The starting design is a nanobody modelled against a DUF3139 domain-containing protein from Exiguobacterium, with its binding loops lying across the target's strands and neighbouring loops.

Target: MKKRTFYTFTMLLVLTATVTGALTYKHSHYDEKQEFSKTIDTYLRESNYQQQILTREIMRDSKMGEYFAEVIFKDEPDNTYEIYEIGKGNFKVYGYKNGVEIINRNEAKYITYQE

Starting nanobody: QVQLVESGGGLVQAGGSLRLSCAVSGRLSSTAVVGWFRQAPGKEREFVATIFYLQGFPLYADSVKGRFTISRDTAKNMVFLQMNSLKIEDTALYYCAVLQRPRGGGLRNPGFYDYWGQGTQVTVSS

Modelled complex:
């Protein structure tokens, strides 16, 4: 094998591996987001919240790397909710107004009970 | 970037009506709200009304409920404020503003809004 042909072949193998790796990484993260989105929609459906949703967006916490749903409900448009999965089929729902967490369910009825 | 241009201000007698327009250019997020704020001389900027742009869901300050109506036309990239039964106290410089993501609330707080227009003057005379 001539030296120039060897370098050309080696460069093509490296490029192919790099592109394949990038595509695999991108596809894997897309699947994780979609799986979480389905989980959140199931939670909202089973809780009978579907018709109250004004906005819903799937977010990723840059510090913790976990997904959560950011939700605004029609009957509480001043409140923003964050929904995290804390175990299989278990969810923690936080409510916020003006960046401050709401702990009183009379002011944020969608939050999960805290002991 | 988002740019906002208000129009429709002017002089009107108390009890009269006026319609403000806000032309929105640039890209809005799927959760964006477009709101109206007002500032009278010597006073702080005050929330008037806001609307979830894609969803069409409005919110109002208590002082304007029943008198003002916010609406939007997504095909024309416009937001409107129909002001009826105007009072002398409604005299102010009216601003259109955009909040791309209303996280943690803040729909009524001018400090949370990302982009602002230059304002249009509304003067209500007796």
């Amino acid at each position: 094998m001539k030296k120039r042909t060897f370098y050309t072949f080696t460069m093509l193998l490296v490029l192919t591996a790099t592109v394949t790796g990038a595509l695999t990484y991108k596809h894997s993260h897309y699947d994780e987001k979609q799986e979480f989105s389905k989980t959140i929609d199931t939670y909202l459906r089973e809780s009978n919240y579907q018709q109250q949703i004004l906005t819903r967006e799937i977010m990723r916490d840059s510090k913790m790397g976990e997904y959560f749903a950011e939700v605004i409900f029609k009957d509480e448009p001043d409140n923003t909710y964050e929904i995290y999965e804390i175990g299989k089929g278990n969810f923690k729902v936080y409510g916020y107004k003006n960046g401050v967490e709401i702990i009183n369910r009379n002011e944020a009825k969608y939050i999960t009970y805290q002991e | 970037q988002v740019q906002l241009v208000e129009s429709g201000g002017g002089l009107v007698q108390a009890g009269g009506s006026l319609r403000l327009s806000c032309a929105v250019s640039g890209r809005l997020s799927s959760t964006a709200v477009v709101g109206w704020f007002r500032q009278a001389p010597g006073k702080e900027r005050e929330f008037v009304a806001t609307i979830f742009y894609l969803q069409g869901f409005p919110l109002y300050a208590d002082s304007v409920k029943g008198r003002f109506t916010i609406s939007r036309d997504t095909a024309k990239n416009m937001v409107f404020l129909q002001m009826n039964s105007l009072k002398i106290e409604d005299t102010a410089l009216y601003y259109c503003a955009v909040l791309q993501r209303p996280r943690g609330g803040g729909l009524r707080n001018p400090g949370f809004y990302d982009y602002w227009g230059q304002g249009t003057q509304v003067t209500v005379s007796s």

Numbering runs sequentially along each chain, without an antibody scheme. The binder's CDR1 (Thr31) and CDR2 (Phe52, Gln55, Phe57, Leu59) cover a patch formed by target Leu54, Thr55, Lys74 and Pro77. CDR3 pairs Arg101, Arg103 and Arg108 with target Glu57, Glu70 and Asp78, respectively, while its backbone hydrogen-bonds to target Thr80 and Asn98.

Each round makes replacements in the parent, the best binder so far. All structures, and all verdicts on whether a change helps or harms binding, come from computation rather than measurement.

## Round 1

Binder Gln55 rests against target Leu54, and Pro102 against target Ile72. What do Q55Y and P102Q do together?

Prediction: The variant comes out far behind. It cannot be placed reliably on the target, so contacts offer no explanation.

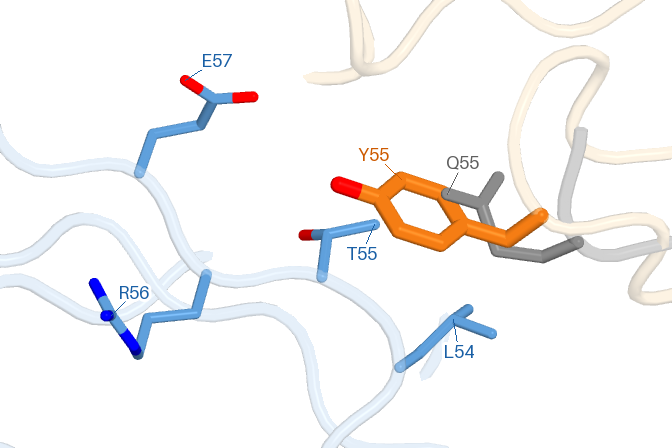
Q55Y near target Leu54 and Thr55, with the old side chain gray, the new one orange and target residues blue. In every panel, a dashed line is a polar contact in that particular model; the text goes by what most predictions agree on, which may be fewer bonds.

## Round 2

What if Q55Y, beside target Leu54, comes with L107V, shortening a CDR3 residue that touches target Pro77?

Prediction: This pair also falls far behind, with no dependable binding arrangement. The shared tyrosine becomes a suspect.

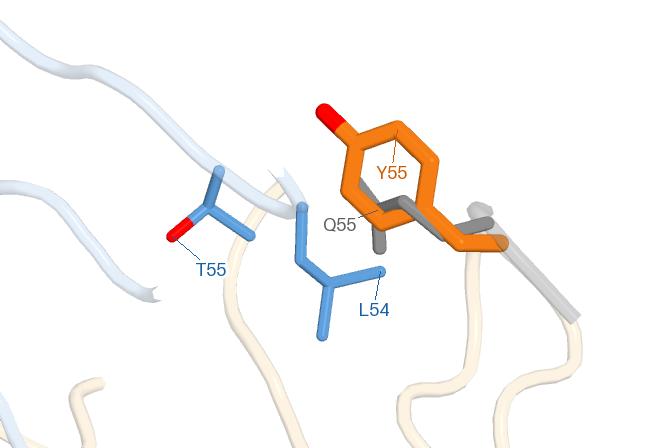
Q55Y beside target Leu54 and Thr55.

## Round 3

Binder Thr31 touches target Thr55, Gln55 touches target Leu54, and the binder's own Leu54 has no steady partner. How do T31P, L54D and Q55Y fare?

Prediction: They finish far behind, and the placement is uncertain. Proline's rigidity, the added charge or tyrosine's bulk could each contribute.

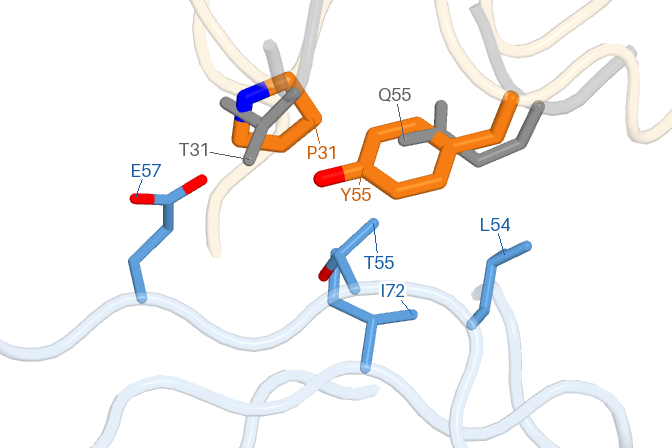
Q55Y and T31P with target Leu54, Thr55, Glu57 and Ile72.

## Round 4

F57Y adds a hydroxyl to the ring lying against target Leu54, Lys74 and Pro77. What happens when it joins Q55Y and L107V, at contacts with target Leu54 and Pro77?

Prediction: Again the design lands far behind, without a trustworthy fit. Q55Y is common to all these losses, though it never appears alone.

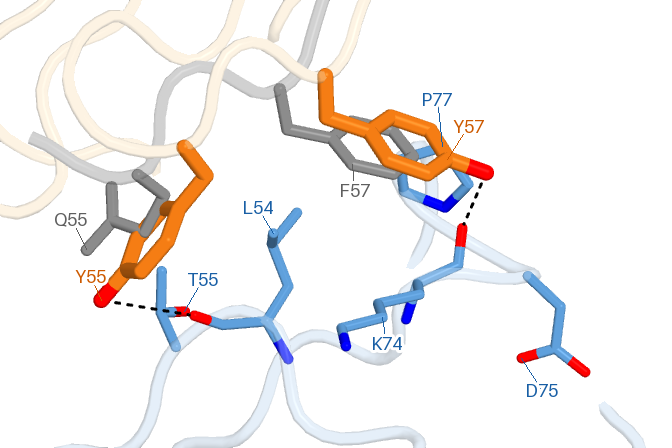
F57Y and Q55Y near target Leu54, Lys74 and Pro77.

## Round 5

Binder Leu59 leans on target Pro77, and Gly106 grazes target Asn98. Do L59I and G106D help or hurt?

Prediction: The variant comes out behind. Ile59 still meets target Pro77, but binder Phe57 loses that contact, and Asp106 finds no steady partner. Altered branching may disturb the packing, or an acid may suit this acidic surface poorly.

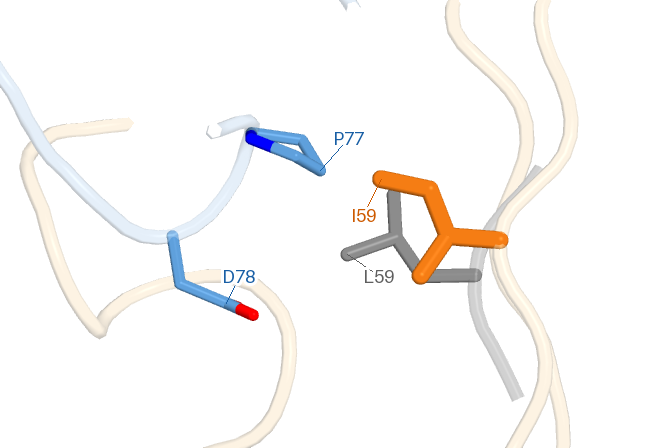
L59I beside target Pro77 and Asp78.

## Round 6

In CDR3, Pro102 touches target Ile72, Arg103 pairs with target Glu70, and Leu107 meets target Pro77. What follows from P102Q, R103K and L107V?

Prediction: The trio comes out ahead and becomes the parent. Gln102 keeps the Ile72 contact and makes a backbone hydrogen bond to target Thr80, which binder Gly104 gives up. Binder Gly105 gains a backbone bond to target Asn98, while Lys103 and Val107 only brush the old partners. Removing proline frees a backbone NH and may let the loop settle better, although no replacement is isolated.

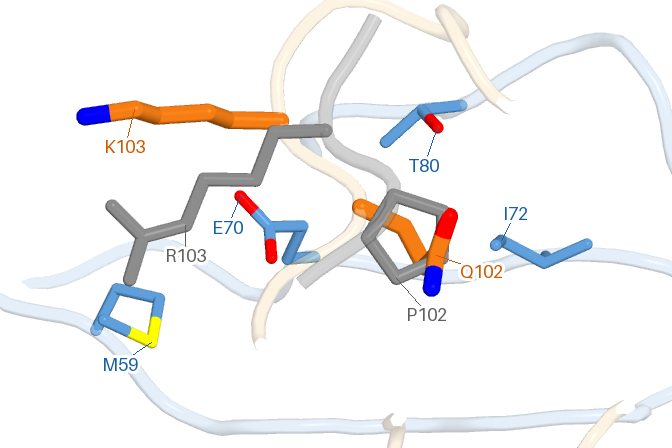
P102Q and R103K with target Met59, Glu70, Ile72 and Thr80.

## Round 7

Binder Gln55 contacts target Leu54, Gly56 has no steady partner, and Phe112 lies against target Asn98. How does the new parent take Q55Y, G56D and F112L?

Prediction: The result is far behind, with no reliable docking to interpret. Suspicion again falls on Tyr55.

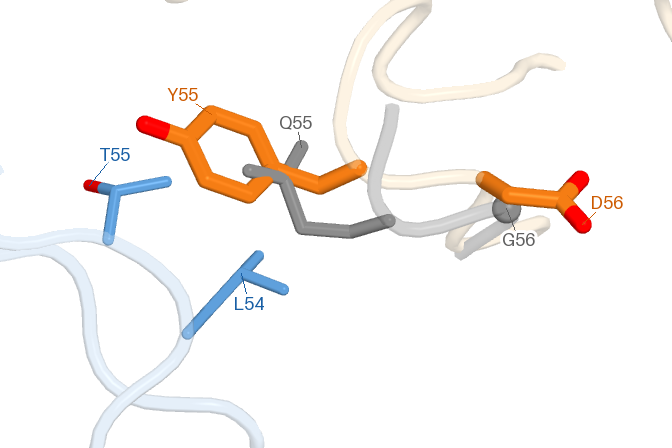
Q55Y and G56D near target Leu54 and Thr55.

## Round 8

Binder Arg101 now touches target Met59 and pairs with target Glu70. Gln102 meets target Ile72 and Thr80, and the Gly105 backbone bonds to target Thr80 and Asn98. What do R101Y, Q102R and G105R bring?

Prediction: They put the design far behind. Tyr101 merely skims target Glu57, Arg105 has no steady contact, and binder Gly104 loses its bond to Asn98. New contacts, including one from Arg102 to target Thr55, apparently cannot make up for the lost salt bridge and backbone pairing.

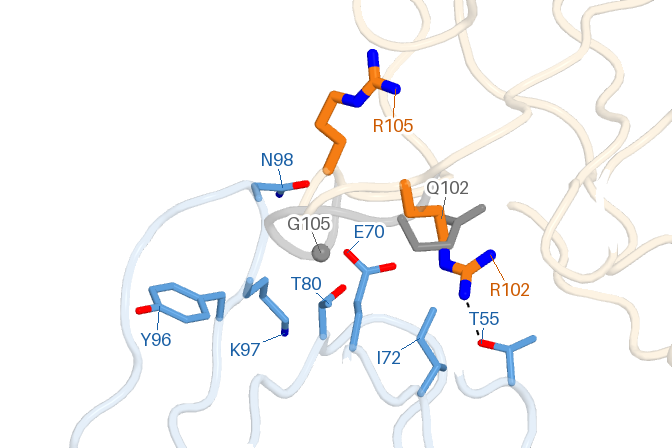
Q102R and G105R with target Thr55, Ile72, Thr80 and Asn98.

## Round 9

Binder Gly56 makes no lasting contact, while Gly104 bonds backbone to backbone with target Asn98 and Gly99. What happens when G56D and G104K give both a side chain?

Prediction: This design moves ahead, and both replacements are carried forward. Lys104 keeps the backbone bonds, forms a salt bridge with target Glu82 and lies against target Tyr96, though binder Phe112 loosens from Asn98. Lysine's long hydrocarbon stem and charged tip suit an aromatic ring beside an acid. It probably drives the gain, since Asp56 remains unengaged.

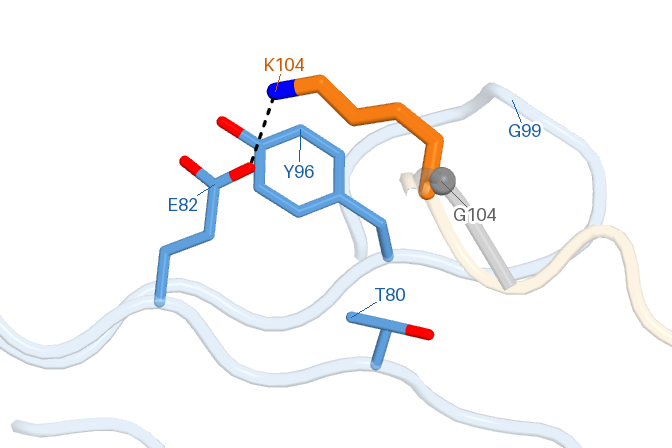
G104K with target Thr80, Glu82, Tyr96 and Gly99.

## Round 10

Binder Arg101 contacts target Met59 and Glu70, and Asn109 hydrogen-bonds to target Asn98. How do the hydrophobic replacements R101L and N109F compare?

Prediction: They trail the parent by a wide margin. Leu101 retains only Met59, Phe109 scarcely reaches Asn98, and binder Gly105 loses its bond to Asn98. The likely cost is polar pairing, which neither new side chain can supply.

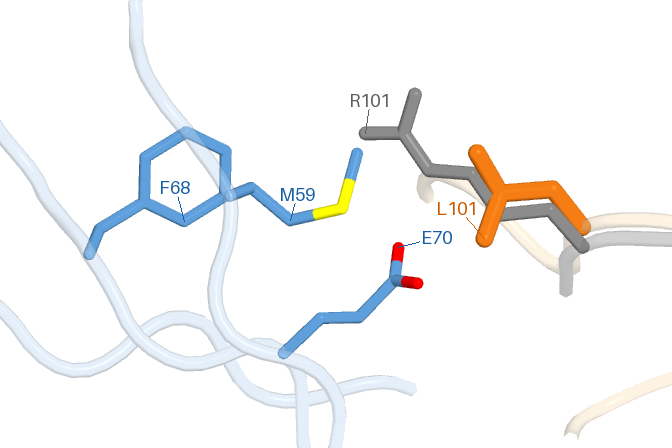
R101L near target Met59, Phe68 and Glu70.

## Round 11

T31R lengthens the residue touching target Thr55. Q102P restores proline at the contact with target Ile72 and Thr80, and K104G removes the side chain reaching target Glu82 and Tyr96. Where does this combination land?

Prediction: It lands far behind. Arg31 gains salt bridges with target Glu57 and Glu70, but position 104 loses Glu82 and Tyr96, and binder Pro102 and Gly105 each lack a former backbone bond. Those CDR3 contacts seem worth more than the new charge pairs.

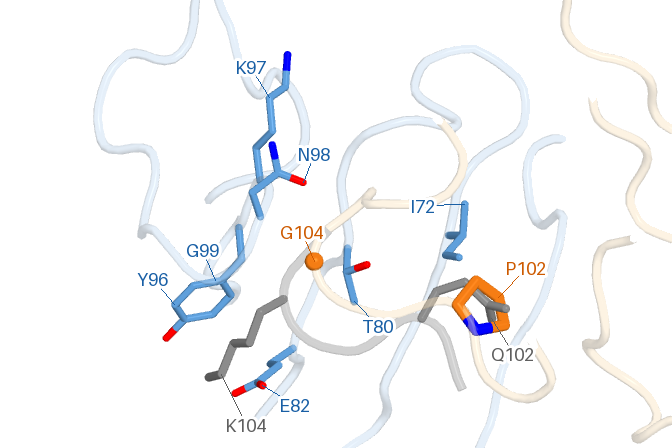
K104G and Q102P with target Ile72, Thr80, Glu82 and Tyr96.

## Round 12

Binder Gln55 now touches target Leu54 and Thr55, and Arg101 meets target Met59 and Glu70. What do the aromatic rings of Q55Y and R101W change?

Prediction: The design drops far behind. Tyr55 keeps both neighbours, but Trp101 has no steady partner, and binder Thr31 and Gln102 each lose a contact. The missing Glu70 salt bridge is a plausible cause; these contacts reveal no fault in Tyr55 itself.

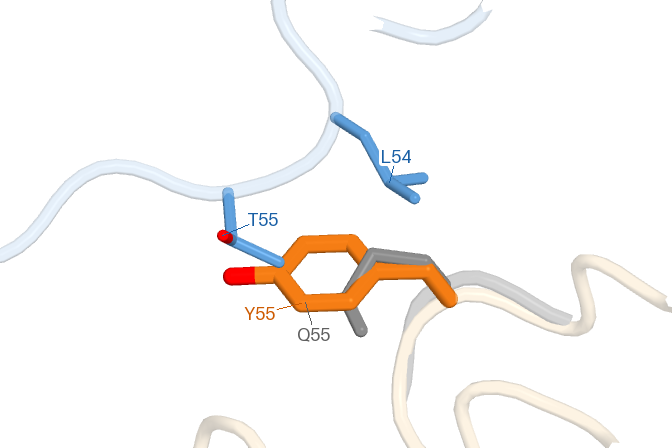
Q55Y alongside target Leu54 and Thr55.

## Round 13

Binder Lys104 and Arg108 form salt bridges with target Glu82 and Asp78. What if K104Q and R108N substitute neutral amides?

Prediction: The variant comes out far behind, and its position on the target is unresolved. Removing two positive charges probably costs attraction to this acidic face.

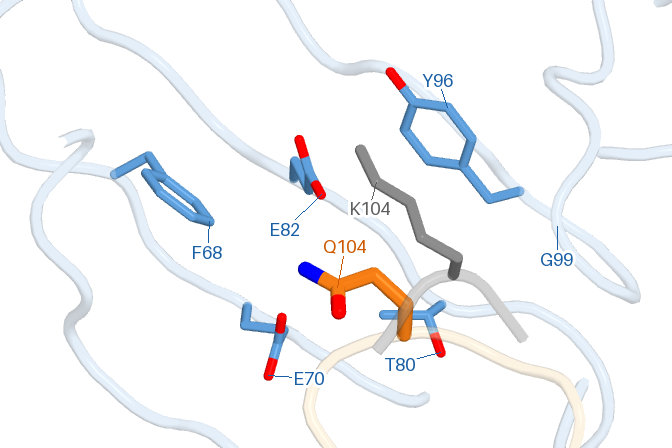
K104Q, laid onto the parent's pose, near target Glu82 and Tyr96.

## Round 14

Binder Phe57 spans target Leu54, Lys74 and Pro77, while Gly105 bonds to target Thr80 and Asn98. How do F57L and G105D turn out?

Prediction: They fall far behind, leaving no credible placement. Leucine may cover the patch less fully, or aspartate may crowd the backbone pairing.

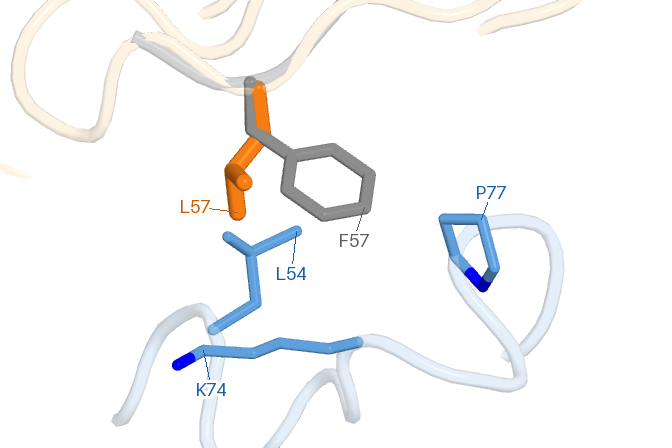
F57L, laid onto the parent's pose, with target Leu54, Lys74 and Pro77.

## Round 15

Binder Ser30 has no regular partner, and Phe112 now only brushes target Asn98 and Gly99. What is the effect of S30T and F112T?

Prediction: The pair ends up far behind. Neither threonine engages the target, but binder Arg101 switches from target Glu70 to Glu57. Direct contacts explain little here; Phe112 may help support the shape of CDR3.

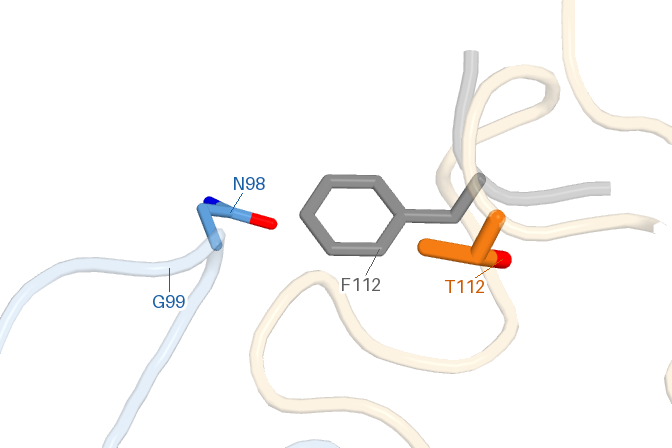
F112T near target Asn98 and Gly99.

## Round 16

What about G105Q, where the binder backbone bonds to target Thr80 and Asn98, together with F112L, at the light contact with target Asn98 and Gly99?

Prediction: This variant comes out behind. Gln105 loses those bonds, Leu112 has no steady contact, and binder Gln102 lets go of Thr80. As with arginine and aspartate, a side chain at 105 may hinder the loop's close approach.

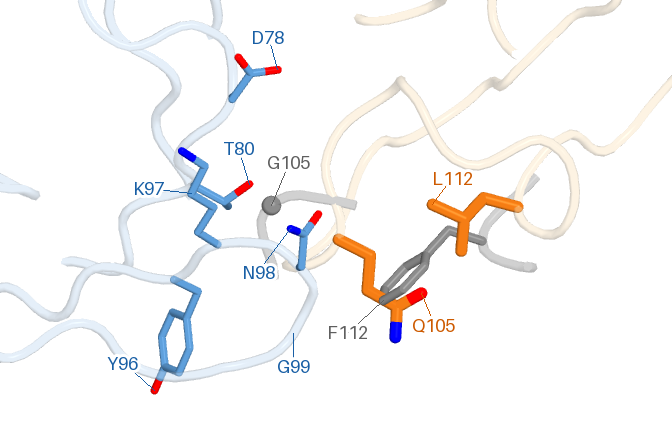
G105Q and F112L with target Thr80, Asn98 and Gly99.

## Round 17

Binder Phe52 sits against target Leu54, Thr55 and Ile72, and Arg108 pairs with target Asp78. What comes of F52L and R108K?

Prediction: The design finishes far behind. Lys108 preserves the salt bridge, but Leu52 misses Ile72, and binder Gln55 and Leu59 lose target Leu54 and Pro77, respectively. This suggests that the ring helps seat CDR2.

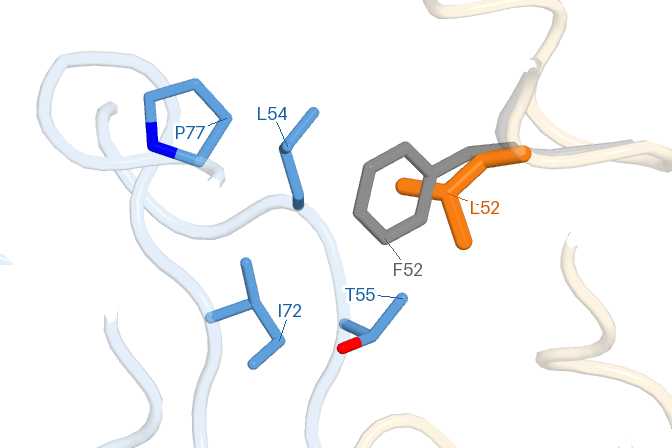
F52L with target Leu54, Thr55, Ile72 and Pro77.

## What this target wants

The best design is the parent from round 9, carrying G56D, P102Q, R103K, G104K and L107V. It comes out far ahead of the start in the prediction, with a confidently modelled interface.

Final nanobody: QVQLVESGGGLVQAGGSLRLSCAVSGRLSSTAVVGWFRQAPGKEREFVATIFYLQDFPLYADSVKGRFTISRDTAKNMVFLQMNSLKIEDTALYYCAVLQRQKKGGVRNPGFYDYWGQGTQVTVSS

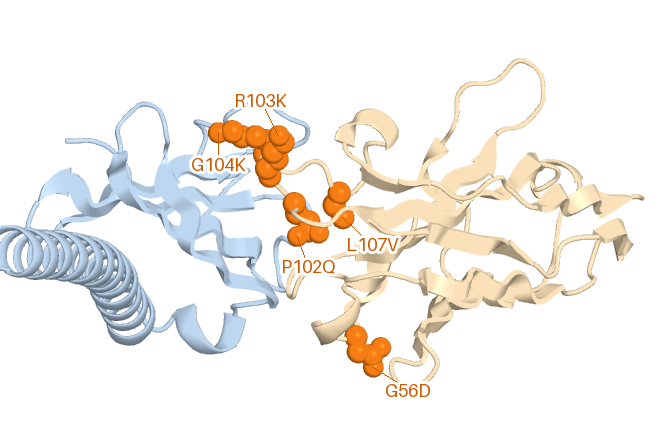
The final complex, with the target pale blue, the binder pale orange and side chains that differ from the start as orange spheres.

Because replacements always come in groups, preferences at single positions are inferences. The predictions favor long, positive CDR3 side chains placed to meet particular acids: Arg101 at target Glu70, Lys104 at target Glu82 beside Tyr96, and Arg108 at target Asp78. They also favor close hydrogen bonding to target Thr80, Asn98 and Gly99, with glutamine rather than proline at binder position 102, glycine at 105 and asparagine at 109. On the patch around target Leu54, Thr55 and Pro77, they favor aromatic Phe52 and Phe57, flanked by Thr31, Gln55 and Leu59.

The changes to avoid, on this evidence, are tyrosine at binder position 55, neutral residues in place of the three paired charges, side chains at 105, and smaller residues at 52, 57 or 112.